User: The target is a PIN domain-containing protein from Euryarchaeota.

Target sequence: MIFIDASFFIAASIKKDQWHTRVLEILPEVTKQDKMTSIVVLSEAVTMVGSLAGGKMGARLYNYIIDNHEVKFVDKDLSTQAMNFFLKYDGVLSFADSVSLELMKQGKVDTIASFDSDFDKVEGIVRIH

Starting minibinder: SVPELNMQAIRYARGLANDPGAPLEVAYSALYLTIFILEMVPDRGDFAPDIAELQRLAARVDEAMRRQ

Predicted complex (target, then binder):
């Protein structure tokens, strides 16, 4: 199981994104296992792609995520637990990133596909980039 | 180059779909991510036949996965 971050989805969707060619290069490593993400990641990525490339492109990303990933939803308990990571890293990782880390912990997922190097500060996870 | 990397992704996904030793779930994931990336490129007309081929392979793999 691999967790997929918003930066991966944005880079996959936008040819001009600085990481687009890296998505193509790491495709085998990402696709060799089941993929997980969150509703918070979906919200960020779809909104950004919609803003950059239009609503049709945002909708295509939405369908790809829903059909090809285990999408985790966030309730009050999960969001409260995620604040432990937010405080541990002193807000260097966003609330959304803190939710991703909590989902990875609960799912026993140790690998994240992300172009955000702030995840390298996190012990016990491997960032694919 | 982006076109060269697109061709590498197509060959990889096709190879998995046609490899009886490859896990079907891995072939499926590679096919759909490749199709998604090719469809998001503004000039996807250059890859329209490749997209159609990969979509046929994905349907075959999906059917095989349902039989497992």
């Amino acid at each position: 199981m691999i967790f997929i971050d918003a930066s991966f989805f944005i880079a996959a969707s936008i040819k001009k994104d600085q990481w687009h060619t890296r998505v193509l290069e790491i495709l085998p490593e990402v696709t060799k296992q089941d993929k997980m993400t969150s509703i918070v990641v979906l919200s960020e990525a779809v909104t950004m792609v919609g803003s950059l490339a239009g609503g049709k492109m945002g909708a295509r990303l939405y369908n790809y995520i829903i059909d090809n990933h285990e999408v985790k939803f966030v309730d009050k308990d999960l969001s409260t637990q995620a604040m432990n990571f937010f405080l541990k890293y002193d807000g260097v990782l966003s609330f959304a990133d803190s939710v991703s880390l909590e989902l990875m912990k609960q799912g026993k997922v140790d690998t994240i596909a992300s172009f955000d190097s702030d995840f390298d500060k996190v012990e016990g996870i491997v960032r694919i980039h | 180059s982006v076109p060269e990397l697109n061709m590498q992704a197509i060959r990889y996904a096709r190879g998995l779909a046609n490899d009886p030793g490859a896990p079907l779930e891995v072939a499926y994931s590679a096919l759909y991510l490749t199709i998604f990336i090719l469809e998001m490129v503004p000039d996807r007309g250059d890859f329209a036949p490749d997209i159609a081929e990969l979509q046929r392979l994905a349907a075959r793999v999906d059917e095989a996965m349902r039989r497992q």

Expert: All structures and binding outcomes here are model predictions, not measurements.

User: Does Y12→V reduce the binder's predicted affinity?

Expert: Yes, it is predicted to reduce it sharply. Y12, on the binder's first helix, rests against target L27 and P28. With valine, no reliable binding pose emerges, perhaps because the short side chain cannot cover that nonpolar patch.

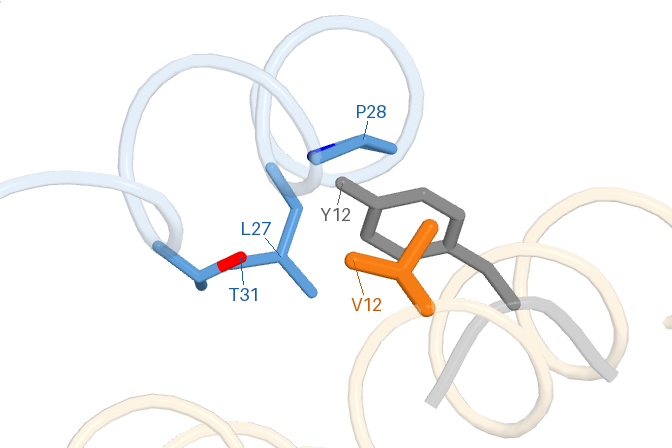
Y12→V beside target L27, P28 and T31, with the old side chain gray, the new one orange and target residues blue. In every panel, a dashed line is a polar contact in that particular model; the discussion ignores those that don't recur across predictions.

User: How is modelled binding affected by L33→Y + T34→I?

Expert: Very negatively, the prediction says. On the binder's second helix, L33 contacts target L27, T31 and Y64, while T34 only grazes L27. The variant cannot be placed with confidence. Tyrosine may crowd the site, but this round doesn't separate the swaps.

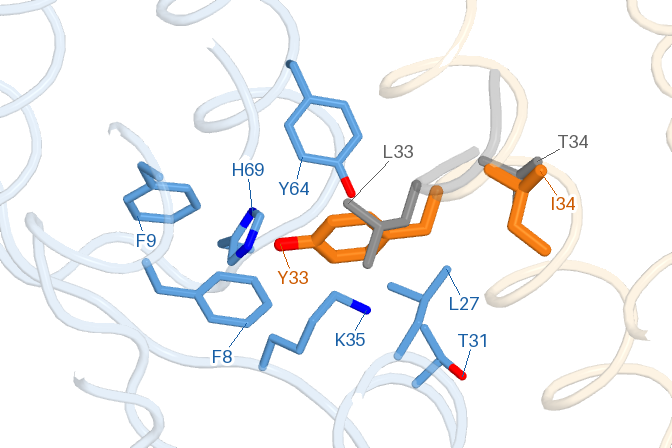
L33→Y + T34→I among target residues including F8, L27, T31 and Y64.

User: Tell me if L33→P + R44→M is expected to compromise binding.

Expert: Yes, predicted binding is badly compromised. Methionine removes the positive charge that R44, on the binder's third helix, holds near target R60, yet no convincing complex forms. Proline may distort the second helix where leucine met target L27, T31 and Y64.

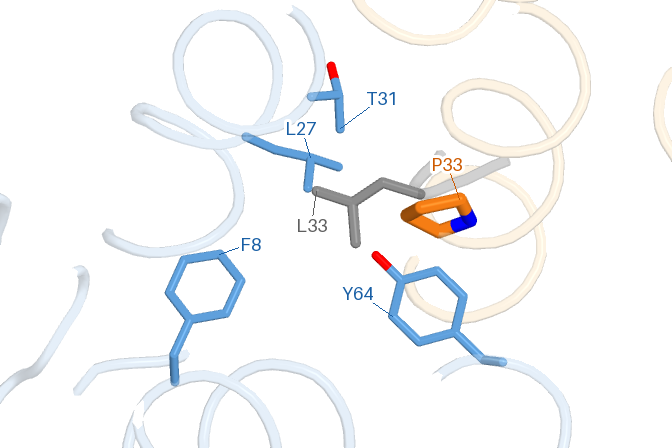
L33→P with target F8, L27, T31 and Y64.

User: Rank I37→L + M40→L against the best design so far: which is predicted to bind more strongly?

Expert: The best design so far, still the starting one, by a wide predicted margin. On its second helix, I37 meets target L24, and M40 reaches target S13, M57 and R60. Both swaps stay hydrophobic but leave the pose uncertain, suggesting that shape matters at one or both positions.

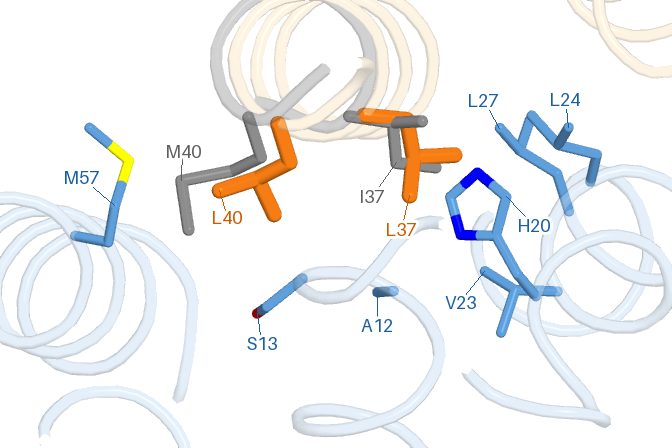
I37→L + M40→L laid onto the earlier pose, with target S13, L24 and M57 among the residues drawn.

User: My colleague expects Y12→K to bind more poorly than the best design so far. Is that so?

Expert: Yes, much more poorly in the prediction. Lysine puts a flexible, charged chain where the ring lay on target L27 and P28, probably a poor match for them. The binder finds no dependable pose.

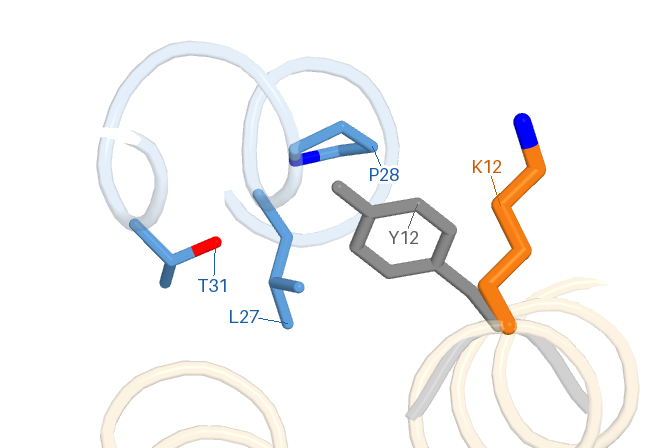
Y12→K laid onto the earlier pose, beside target L27, P28 and T31.

User: Does A30→L lower the computed affinity?

Expert: Yes, computed affinity falls steeply. A30, on the binder's second helix, just brushes target L27 and T31. There may be too little room for leucine, though there is no trustworthy pose to confirm it.

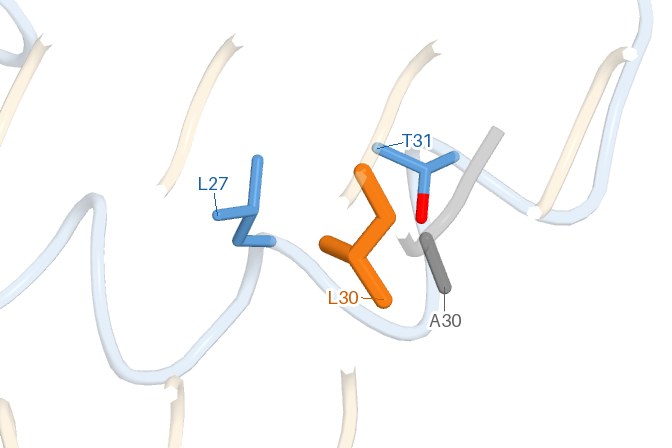
A30→L next to target L27 and T31.

User: What does Y12→E do to predicted binding?

Expert: It is predicted to weaken it greatly. The ring that touched target L27 and P28 is gone, and the binder's placement is unclear. Valine, lysine and glutamate all fare badly, so losing tyrosine's broad surface is a likelier cause than any particular charge.

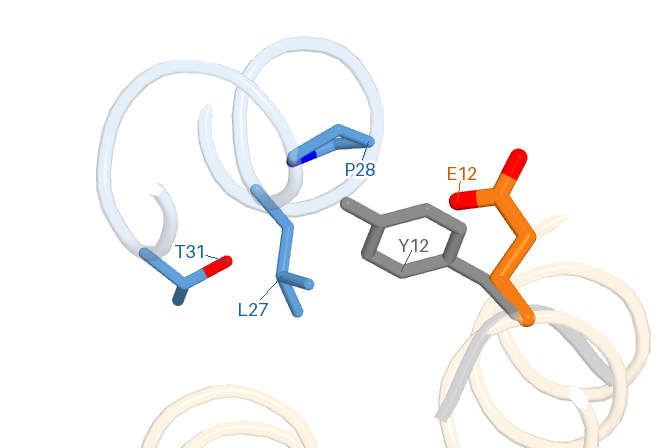
Y12→E laid onto the earlier pose, near target L27, P28 and T31.

User: Tell me whether L33→G + I37→V compromises modelled binding.

Expert: Yes, modelled binding suffers severely. Both swaps trim the binder's second helix, where L33 met target L27, T31 and Y64, and I37 met target L24. No clear pose remains, plausibly because hydrophobic surface is lost and glycine loosens the helix.

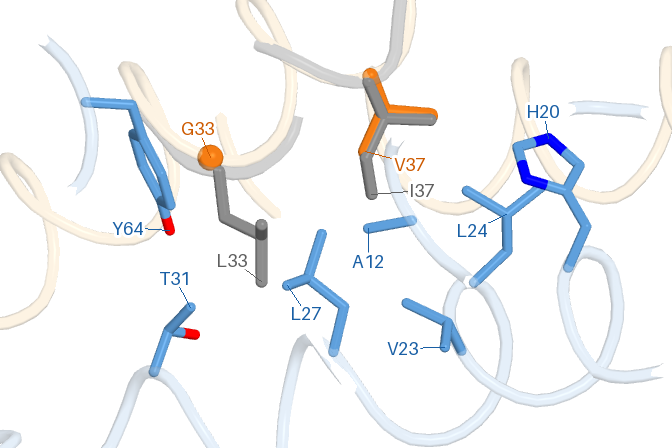
L33→G + I37→V with target residues including L24, L27, T31 and Y64.

User: Which has the stronger predicted binding, L33→F or the best design so far?

Expert: The best design so far is predicted to be far stronger. Phenylalanine is hydrophobic too, yet gives no well-defined complex. The space by target L27, T31 and Y64 seems to suit leucine's branched shape better than a larger, flat ring.

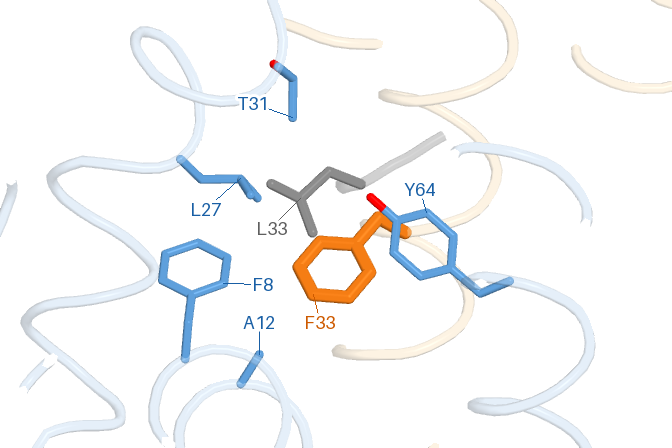
L33→F amid target F8, A12, L27, T31 and Y64.

User: Do the predictions support my colleague's view that P42→E binds more poorly than the best design so far?

Expert: No, it is predicted to bind much more strongly, and it is carried forward. P42, in the loop after the binder's second helix, leaned on target K15. Glutamate keeps no steady target contact, although binder V41 now reaches target H20. The loop may settle differently without proline, or benefit from negative charge near K15, but the contacts alone don't explain so large a gain.

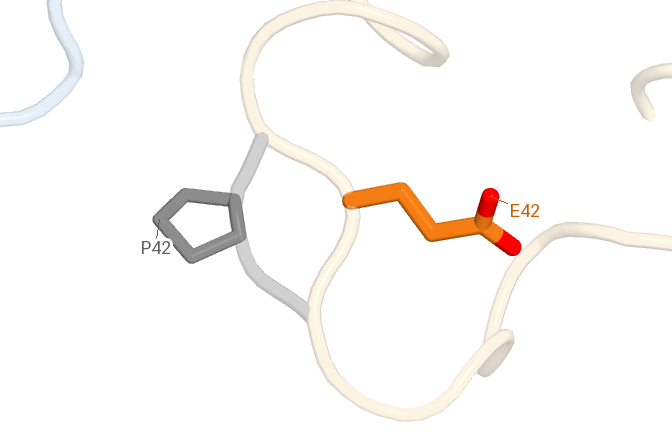
P42→E with the old binder laid onto the new pose and no target residue close enough to draw.

User: With E42 in place, does V41→A reduce predicted affinity?

Expert: No, predicted affinity stays about the same. Valine in this binder loop touches target K15 and H20, whereas alanine only skims K15, so that packing appears to contribute little. The best design so far keeps valine.

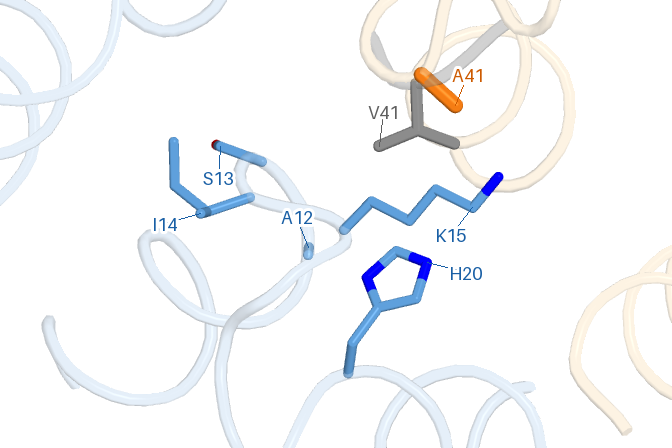
V41→A near target A12, S13, I14, K15 and H20.

User: How does computed binding respond to A30→S + I37→F?

Expert: Very negatively, by the prediction. Binder A30 lightly touched target L27 and T31, and I37 sat against target L24; the variant has no reliable pose. Serine's polarity, phenylalanine's bulk or both could upset this largely nonpolar area.

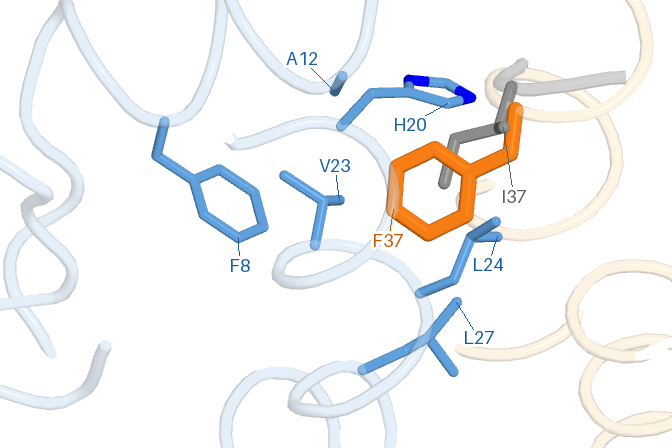
I37→F laid onto the earlier pose, with target residues including V23, L24 and L27.

User: Tell me if A9→M + M40→Y harms predicted binding.

Expert: Yes, the predicted harm is large. On the binder's first helix, position 9 goes from grazing target L24 and L27 to packing against them. Tyrosine at 40 keeps target M57 and R60 but loses S13. The ring may fit less well than flexible methionine, though either swap could be responsible.

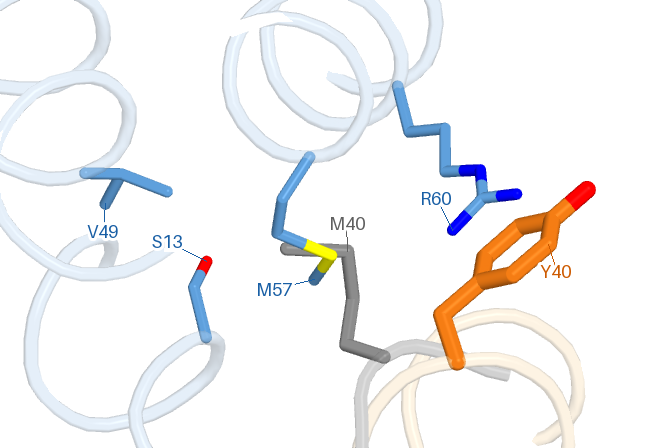
M40→Y with target S13, V49, M57 and R60.

User: Rank V41→D + F47→Y against the best design so far for predicted binding.

Expert: The variant is predicted to be stronger, and both swaps join E42 in the best design so far. Aspartate in the binder's loop gives up target H20 but stays against target K15 and forms a salt bridge with it. Binder V2 gains target K15 and H20, and binder F36 gains target R60. Position 47, on the third helix, has no steady target contact before or after. The salt bridge is a plausible cause, but neither swap appears alone.

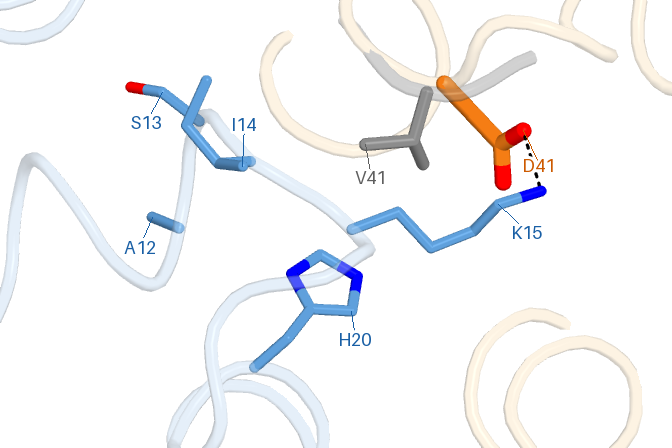
V41→D beside target A12, S13, I14, K15 and H20.

User: My colleague expects A9→E + E39→L to bind more poorly than that design. What is your opinion?

Expert: The prediction agrees: far more poorly. E39, on the binder's second helix, formed a salt bridge with target R60, while A9 brushed target L24 and L27. The variant adopts a different pose, with E9 pairing with R60 and L39 against L27. Relocating the charge may spoil the original match of polar and nonpolar surfaces.

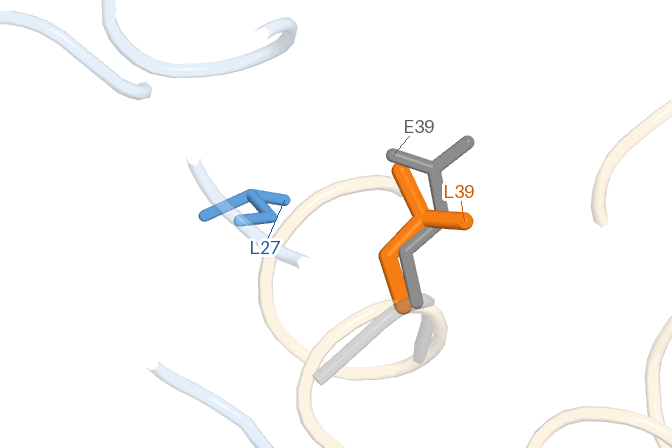
E39→L near target L27, with the old binder laid onto the new pose.

User: Does S29→L + F36→H reduce modelled affinity?

Expert: Yes, modelled affinity drops greatly. On the binder's second helix, S29 touched target T31 and hydrogen-bonded to K35, while F36 nestled among target A12, S13, R60, L61 and Y64. Now the pose shifts: L29 meets target A12, H36 has no lasting contact, and binder L33 loses target F8. Losing the hydrogen bond, the hydrophobic ring or both could account for it.

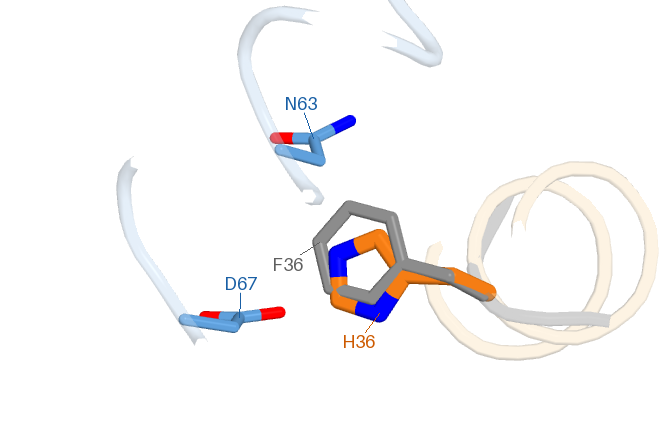
F36→H near target N63 and D67, with the old binder laid onto the new pose.

User: How is predicted binding affected by A9→F + L33→W?

Expert: It is predicted to be much weaker. Binder A9 lay lightly against target L24 and L27, and L33 fitted among target F8, L27, T31 and Y64. The larger rings may overfill this region, and no credible pose results.

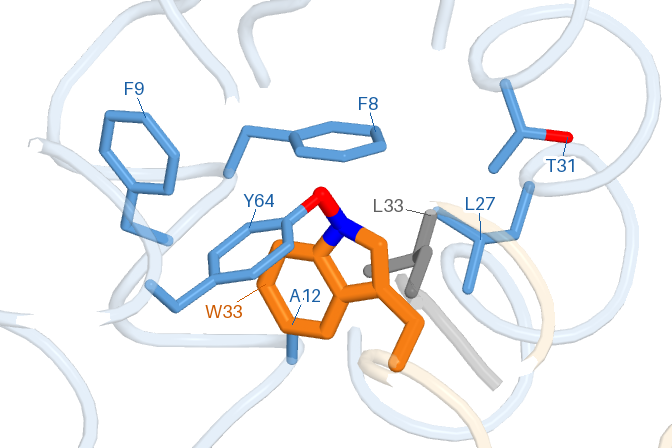
L33→W among target residues including F8, L27, T31 and Y64.

User: Which design ranks best overall?

Expert: The one carrying V41→D + P42→E + F47→Y. It is predicted to bind far better than the start, with a confidently modelled interface.

Its sequence: SVPELNMQAIRYARGLANDPGAPLEVAYSALYLTIFILEMDEDRGDYAPDIAELQRLAARVDEAMRRQ

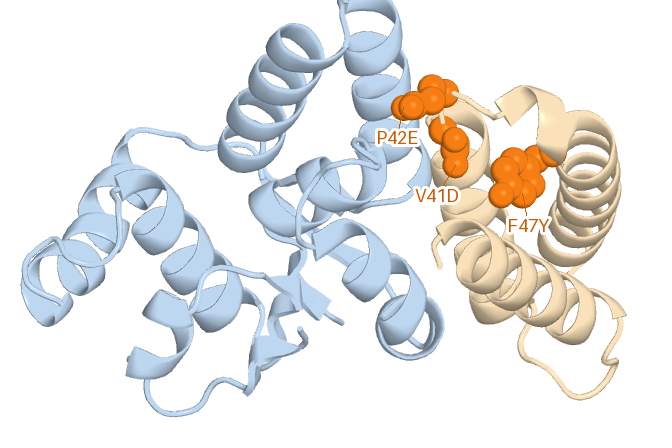
The whole final complex, with the target pale blue, the binder pale orange and side chains that differ from the start as orange spheres.

User: What does this target want from a binder?

Expert: The predictions favor a closely fitted hydrophobic core. Single swaps support the binder's Y12 ring over target L27 and P28, a small A30, and L33 among target F8, L27, T31 and Y64. Paired swaps suggest, less directly, keeping binder F36 against target L61 and Y64, I37 against target L24, and M40 against target S13 and M57.

Around that core, they favor polar partners for the target's basic residues: binder S29 for K35, E39 for R60, and an acidic loop whose D41 and D43 pair with K15. In that loop, glutamate is strongly preferred to proline at 42.

They argue against shrinking or charging binder position 12, enlarging 30, and putting rings or helix breakers at 33. Even similar hydrophobic side chains in the core deserve caution, since shape appears to matter as well as hydrophobicity.